Substitutions in a minibinder against bacterial S-adenosylmethionine decarboxylase proenzyme

The target is bacterial S-adenosylmethionine decarboxylase proenzyme: MQALGRHLLVDLYGCNRERLDDPDYITAELQAAAQAAGTRVLGAAFHRFSPGGVTGVLIVQESHLAVHTWPERGYAALDLFTCGHQTDPWAAYQRLRCAFGATQDNVVEVSRGLGAGE

The starting minibinder is: SEAELQELREAYPAHLGYYQNYRAEVERLEAEGDPKHAPWIAFLKHQLKIYQIILARLEELINQ

Backbone model:
């Protein structure tokens, strides 16, 4: 199925380092971001990496919201992909930028068909 | 519930399709061997890792 989706790639800088190293906080805020984007969460997977950081993925209907954190750098990478007329990944971005306390950020919106030639 | 299970089963092919498309693109670009593609290949490989996590988790949820 080809998604009519919007895909944001986000770099968050100057984040709260304790929050970036807290999987329960990250999980709760990703779920709240999914609600803000108007998506329905189907499942989640979270992993902690050495030397530090969390990778979390929320599975939403035909898309995902993902985060990877580097607490030692105060940096998080977000991958926010939503599908459907009523969804808004920018709402998820705004929620997460605030939740992690980023002082600077960079956002790129990728068009549908994500370089795979779709 | 049965409705939730059906949603999961319907989600699986969509995510598998993204995984297969990104994998094919990585293979094509690596076969070309042009070093200018390295940042895009890295992006696609990151996407593949996300989809591997998604597909594994969907399989768990469908089969529980």
């Amino acid at each position: 199925m080809q998604a009519l989706g919007r895909h944001l790639l986000v770099d968050l800088y100057g984040c709260n380092r304790e929050r970036l190293d807290d999987p329960d906080y990250i999980t709760a805020e990703l779920q709240a971001a999914a609600q803000a984007a108007g998506t329905r969460v189907l499942g989640a997977a979270f992993h902690r990496f050495s030397p530090g950081g969390v990778t979390g993925v929320l599975i939403v209907q035909e898309s995902h919201l993902a985060v990877h954190t580097w607490p030692e750098r105060g940096y998080a990478a977000l991958d926010l992909f939503t599908c459907g007329h009523q969804t808004d990944p920018w709402a998820a971005y705004q929620r997460l930028r605030c939740a992690f306390g980023a002082t600077q950020d960079n956002v790129v919106e990728v068009s549908r068909g994500l370089g795979a030639g779709e | 519930s049965e409705a939730e299970l059906q949603e999961l089963r319907e989600a699986y092919p969509a995510h598998l399709g993204y995984y297969q498309n990104y994998r094919a693109e990585v293979e094509r670009l690596e076969a070309e061997g042009d070093p200018k593609h390295a940042p895009w290949i890295a992006f696609l490989k990151h996407q593949l890792k996300i989809y591997q996590i998604i597909l594994a988790r969907l399989e768990e949820l469908i089969n529980q």

Every structure and outcome here is a computed prediction, and none has been measured in a laboratory.

Does A11->S/R57->N improve the binder's fit to the target? No, predicted binding worsens. In the binder's first helix, A11 only grazes target L42 and Q61. In its second, R57 lies against target A44, A45 and I59 and hydrogen-bonds to the backbone of A44. Asparagine may be too short to do the same, but the mutant cannot be placed reliably on the target, and either substitution could be responsible. The start remains the running best.

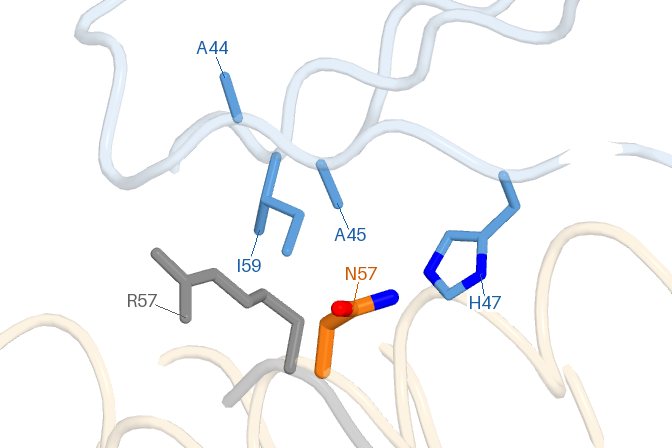
R57->N is shown with the old side chain in gray, the new one in orange, and target A44, A45, H47 and I59 in blue. Each close-up shows one of several predicted models, with close polar atoms joined by dashes; a bond that most other predictions lack is treated as absent in the text.

Does Q47->L/L61->I build on what the running best does well, or undermine it? It undermines it, with weaker binding expected. Binder Q47 hydrogen-bonds to target D79, while binder L61 just brushes target L42 and G43. Leucine cannot make that hydrogen bond, a plausible cost, though the mutant's placement is uncertain and the two effects cannot be separated.

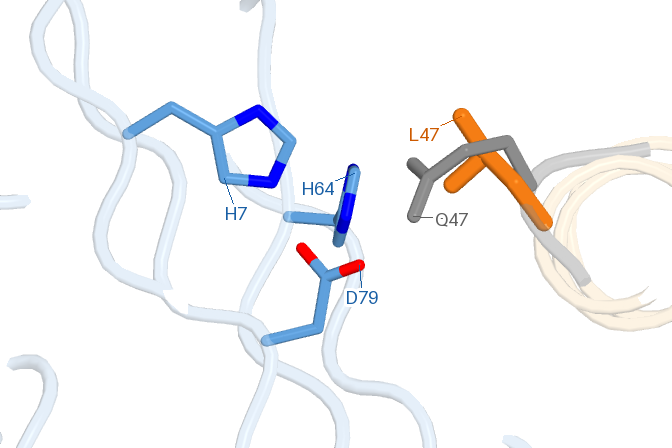
Q47->L is laid onto the earlier design's pose, beside target H7, H64 and D79.

Would R57->I alone leave the binder holding the target any differently? Yes, it is predicted to bind more weakly, and no dependable complex emerges. Isoleucine is hydrophobic, like target A45 and I59, but its side chain cannot bond to the backbone of target A44. Arginine probably suits this strand because it offers both a long stem for packing and a polar tip.

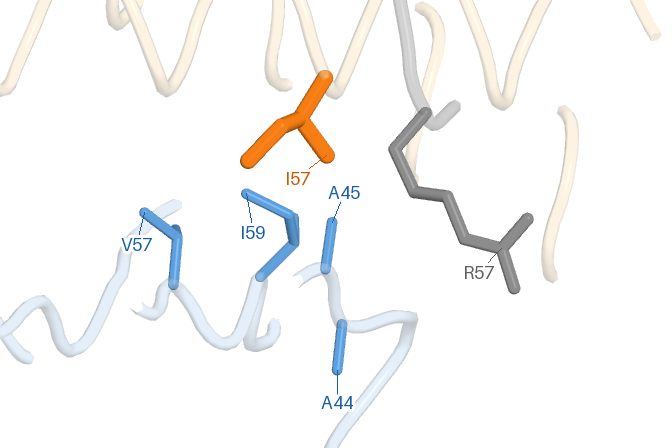
R57->I is shown with target A44, A45, V57 and I59.

Would you keep the Y22->D mutant or drop it? Keep it, since computed binding improves. The tyrosine, in the binder's first helix, rests on target L114, whereas the aspartate forms a salt bridge with R112 in the same target loop. Binder Y18 also gains a hydrogen bond to the backbone of target E62. These polar contacts seem to outweigh the lost packing, and the mutant becomes the running best.

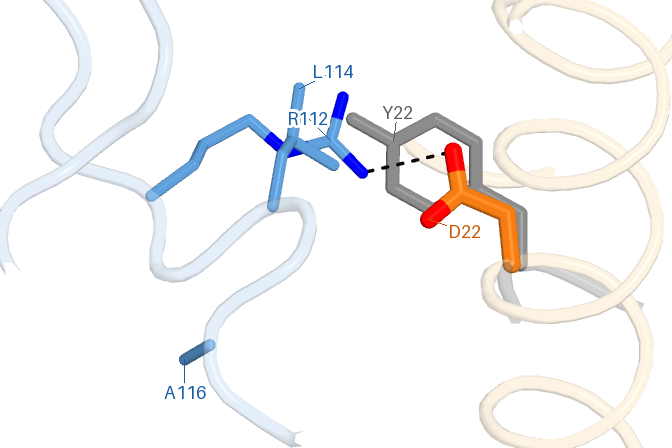
Y22->D is shown with target R112, L114 and A116.

How should L58->H rank against this running best? Far below it in predicted binding. Binder L58, late in the second helix, sits against target I59. The mutant has no trustworthy modelled position, but a polar imidazole ring is presumably a poorer partner than leucine for that aliphatic side chain.

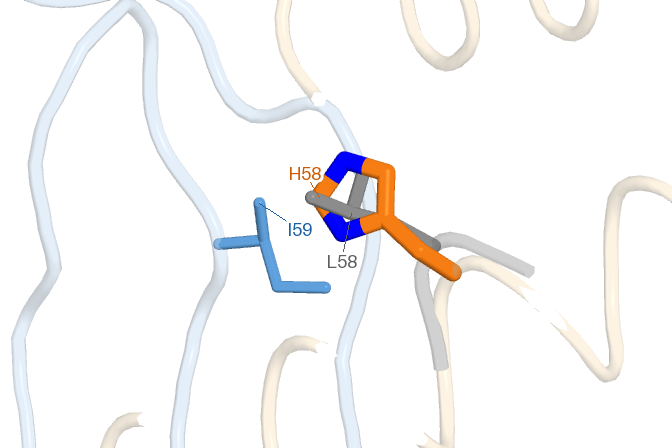
L58->H is shown beside target I59.

Tighter or looser binding after F43->I? Much looser, by prediction. From the second helix, binder F43 spreads its ring across target H7, L9, V110 and R112. Where the mutant would sit is unclear, but the smaller, branched isoleucine probably cannot cover so broad a patch. Hydrophobicity alone appears not to be enough.

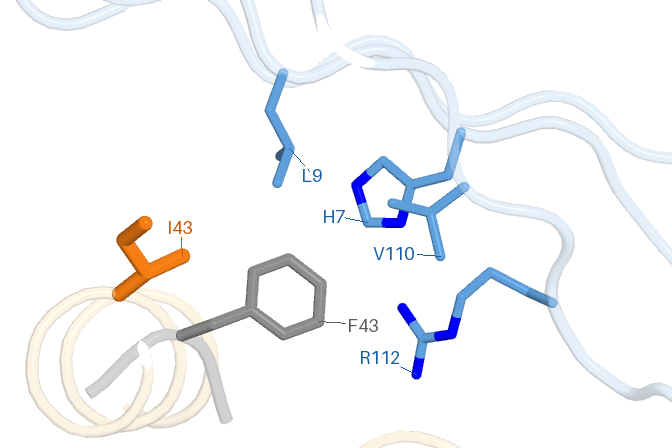
F43->I is shown among target H7, L9, V110 and R112.

Does H46->N/Q47->R make the two surfaces more complementary? No, modelled binding worsens sharply, leaving no reliable arrangement to inspect. Binder H46 only skims target D79, while binder Q47 hydrogen-bonds to it. Arginine might look like a natural partner for an aspartate, but it is longer than glutamine and may not fit, or may be repelled by target R112. The loss of the histidine could also contribute.

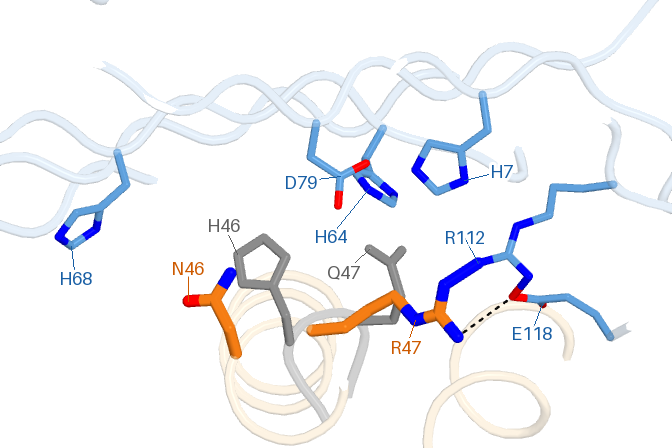
H46->N/Q47->R is shown with target H7, H64, H68, D79, R112 and E118.

Does W40->Y/Q47->R add to the strengths of the running best, or erode them? It erodes them badly in the prediction, and the binder's position is again unresolved. The mutant replaces both the tryptophan that touches target V110 and the glutamine that bonds to target D79. Every mutant that replaces binder Q47 has lost ground, which suggests that the glutamine matters, although each also carries another substitution.

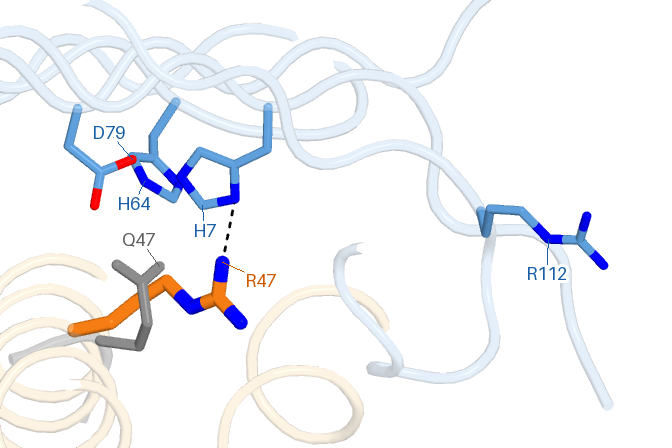
Q47->R is shown with target H7, H64, D79 and R112.

Would A11->N change how strongly the binder holds on? Yes, binding is expected to be far weaker. The alanine scarcely meets target L42 and Q61, while the asparagine presses on L42 and hydrogen-bonds to the backbone of target V60. Yet binder E7, A14 and F43 lose their packing against target R40, E62 and H7, respectively. The larger residue may win its own contacts by pushing the binder out of position.

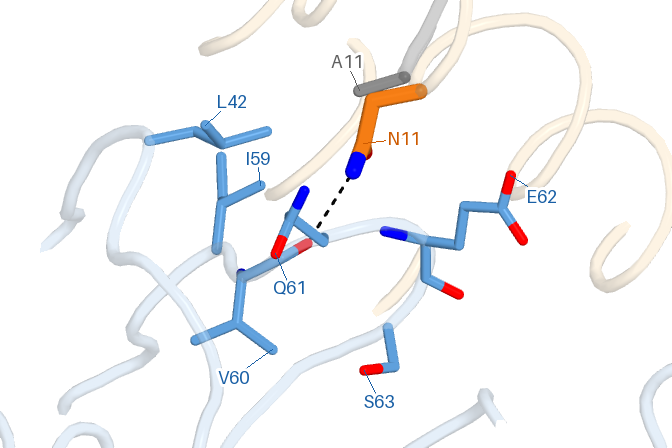
A11->N is shown with target L42 and the target stretch from I59 to S63.

Would you keep D22->I/I54->S or let it go? Either way, as predicted binding hardly shifts. Binder position 22 trades its salt bridge with target R112 for packing on target L114. Binder I54 touches target V57, I59 and H64, of which serine keeps only I59.

Elsewhere, binder Y18 loses its bond to the target backbone, binder H15 gains one at target Q61, and binder F43 and I50 pick up target L114 and V57, respectively. Gains may be offsetting losses, so neither substitution can be called neutral on its own. The running best retains D22 and I54.

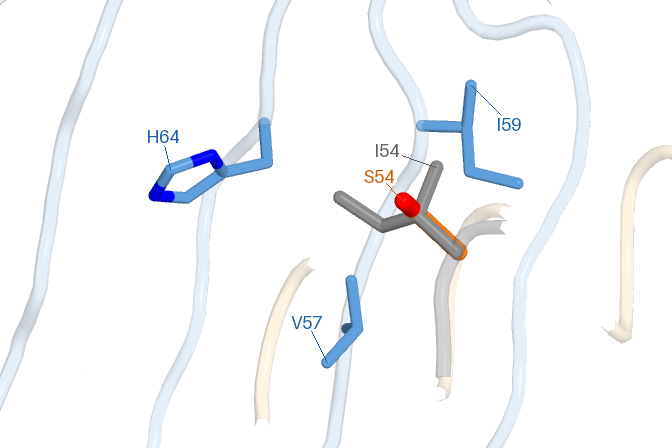
I54->S is shown with target V57, I59 and H64.

Where does Y18->V rank beside the running best? About level with it in computed binding. Binder Y18 leans on target F81 and hydrogen-bonds to the backbone of target E62, while valine hardly reaches target F81 and R112. Binder I50 also loses contact with target A66. A new hydrogen bond from binder H15 to the backbone of target V60 may compensate. The tyrosine stays, though it appears replaceable.

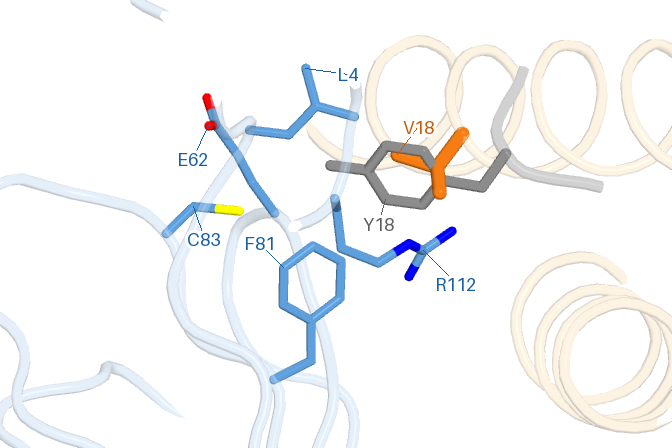
Y18->V is shown with target L4, E62, F81, C83 and R112.

Tighter or looser after A14->I? Tighter, the prediction says. Both residues pack from the first helix against target E62, but the contacts around them change. Binder A11 settles onto target Q61, and binder H15 hydrogen-bonds to the backbone of target V60 and Q61, giving up its bond to target S63 and its packing on E62. Binder E7 also stops packing against target R40. The bulkier side chain may seat the helix better along this target loop, and I14 is carried forward with D22.

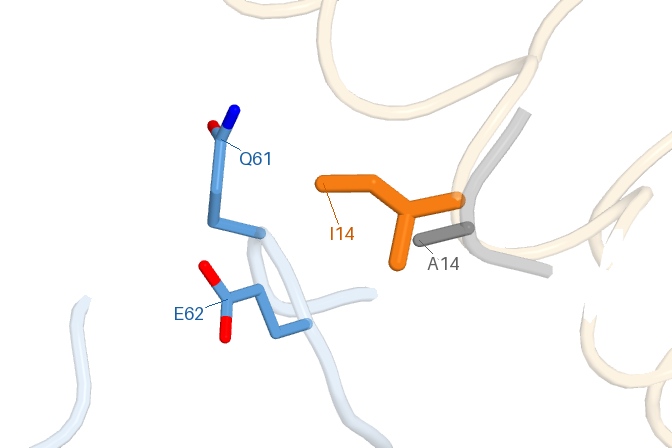
A14->I is shown beside target Q61 and E62.

Does L8->Y improve complementarity at the interface? Not enough to matter, since predicted binding is essentially unchanged. Binder L8, early in the first helix, makes only glancing contact with target L42, and tyrosine rests on it more fully. That added contact brings no clear benefit here, so the running best stands.

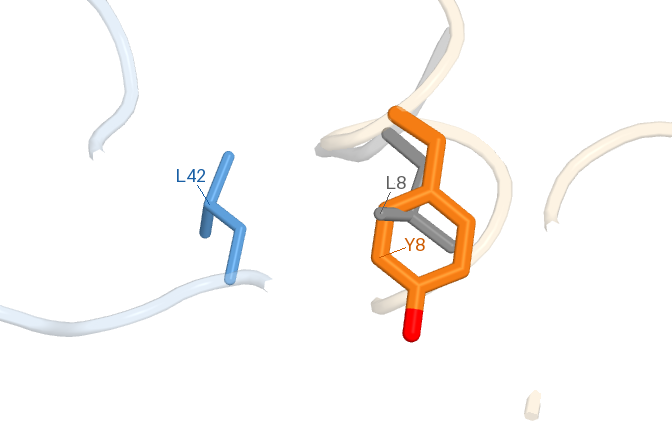
L8->Y is shown beside target L42.

Does D22->W reinforce what the running best already does, or undercut it? It undercuts it, with far weaker modelled binding. The tryptophan lies against target F81 and G115 and hydrogen-bonds to the backbone of target L114. However, target R112 loses both its salt bridge and its packing with binder F43, and the contacts of binder E7, A11 and H15 largely revert to their pattern before A14->I. Because isoleucine at position 22 is tolerated alongside I54->S, the lost charge is probably not the whole explanation, and the bulky ring may unseat the helix.

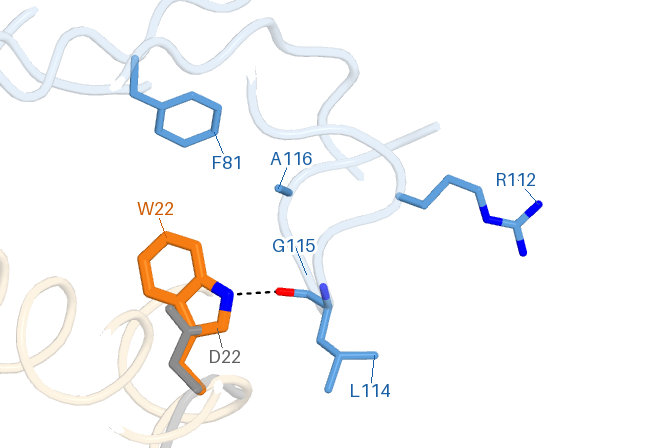
D22->W is shown with target F81, R112, L114, G115 and A116.

Would the L8->Y/K49->E mutant bind any differently from the running best? Yes, it is predicted to bind more strongly, and both substitutions are carried forward. Binder Y8 again rests on target L42, while binder H46 and I50 gain packing with target H68 and A66, respectively. Since L8->Y alone makes little difference, K49->E seems to supply the gain, by itself or together with the tyrosine. Neither lysine nor glutamate at this second-helix position touches the target consistently, so direct contacts do not explain its effect.

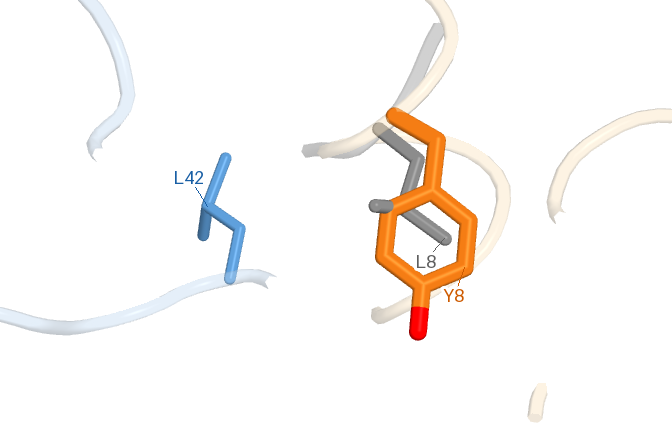
The L8->Y substitution of L8->Y/K49->E is shown with target L42.

Would you keep I50->R or drop it? Drop it, because predicted binding suffers greatly. Binder I50, midway along the second helix, nestles against H64, A66 and D79 on the target's strands. The mutant cannot be positioned with confidence. Even with an aspartate nearby, a long, charged side chain is probably too hard to accommodate where a compact hydrophobic one fits.

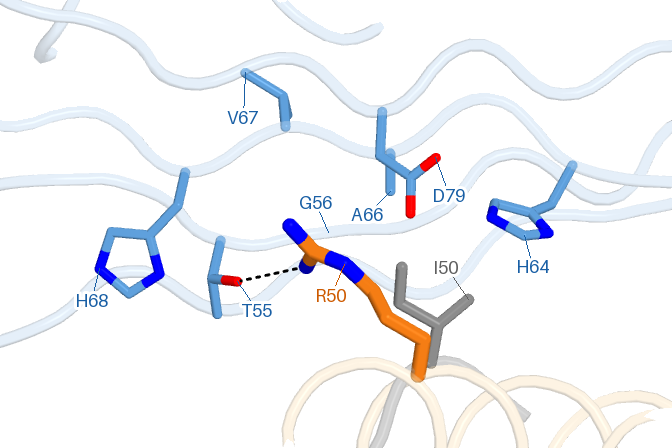
I50->R is shown among target residues including H64, A66, H68 and D79.

The best design overall carries L8->Y/A14->I/Y22->D/K49->E. It ranks far above the start in predicted binding, and its interface is modelled with confidence. Its sequence is: SEAELQEYREAYPIHLGYYQNDRAEVERLEAEGDPKHAPWIAFLKHQLEIYQIILARLEELINQ

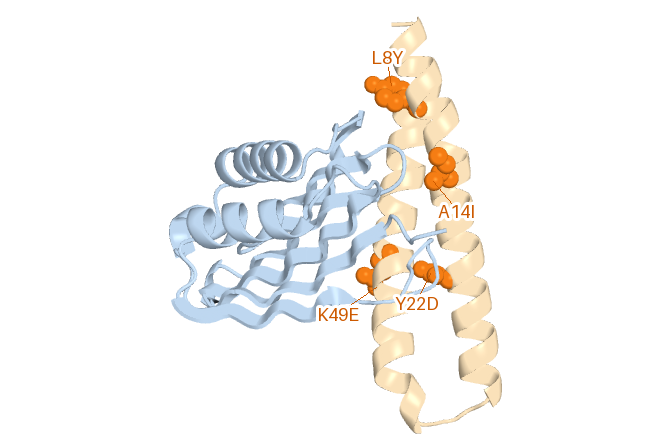
The whole final complex is shown with the target in pale blue, the binder in pale orange, and the side chains that differ from the start as orange spheres.

What, then, does this target want from a binder? The predictions favor a second helix that lays hydrophobic side chains across the target's strands: an aromatic F43 over target H7, L9, V110 and R112, a compact I50 against target H64 and A66, and an aliphatic L58 on target I59. Binder I53 and I54 extend this face over target V57. Among these they favor two polar residues, binder R57 reaching the backbone of target A44 and, on less direct evidence, binder Q47 bonding to target D79.

Along the first helix, the predictions favor a small A11, a larger hydrophobic I14 against target E62, and an acidic D22 facing target R112, while binder H15 bonds to the target backbone. Binder positions 8 and 18 look more forgiving, and glutamate at 49 is favored at least in the company of Y8. They argue against shortening binder F43 or R57, putting arginine at 50 or histidine at 58, and adding bulk such as asparagine at 11 or tryptophan at 22, where new local contacts come with losses elsewhere in the interface.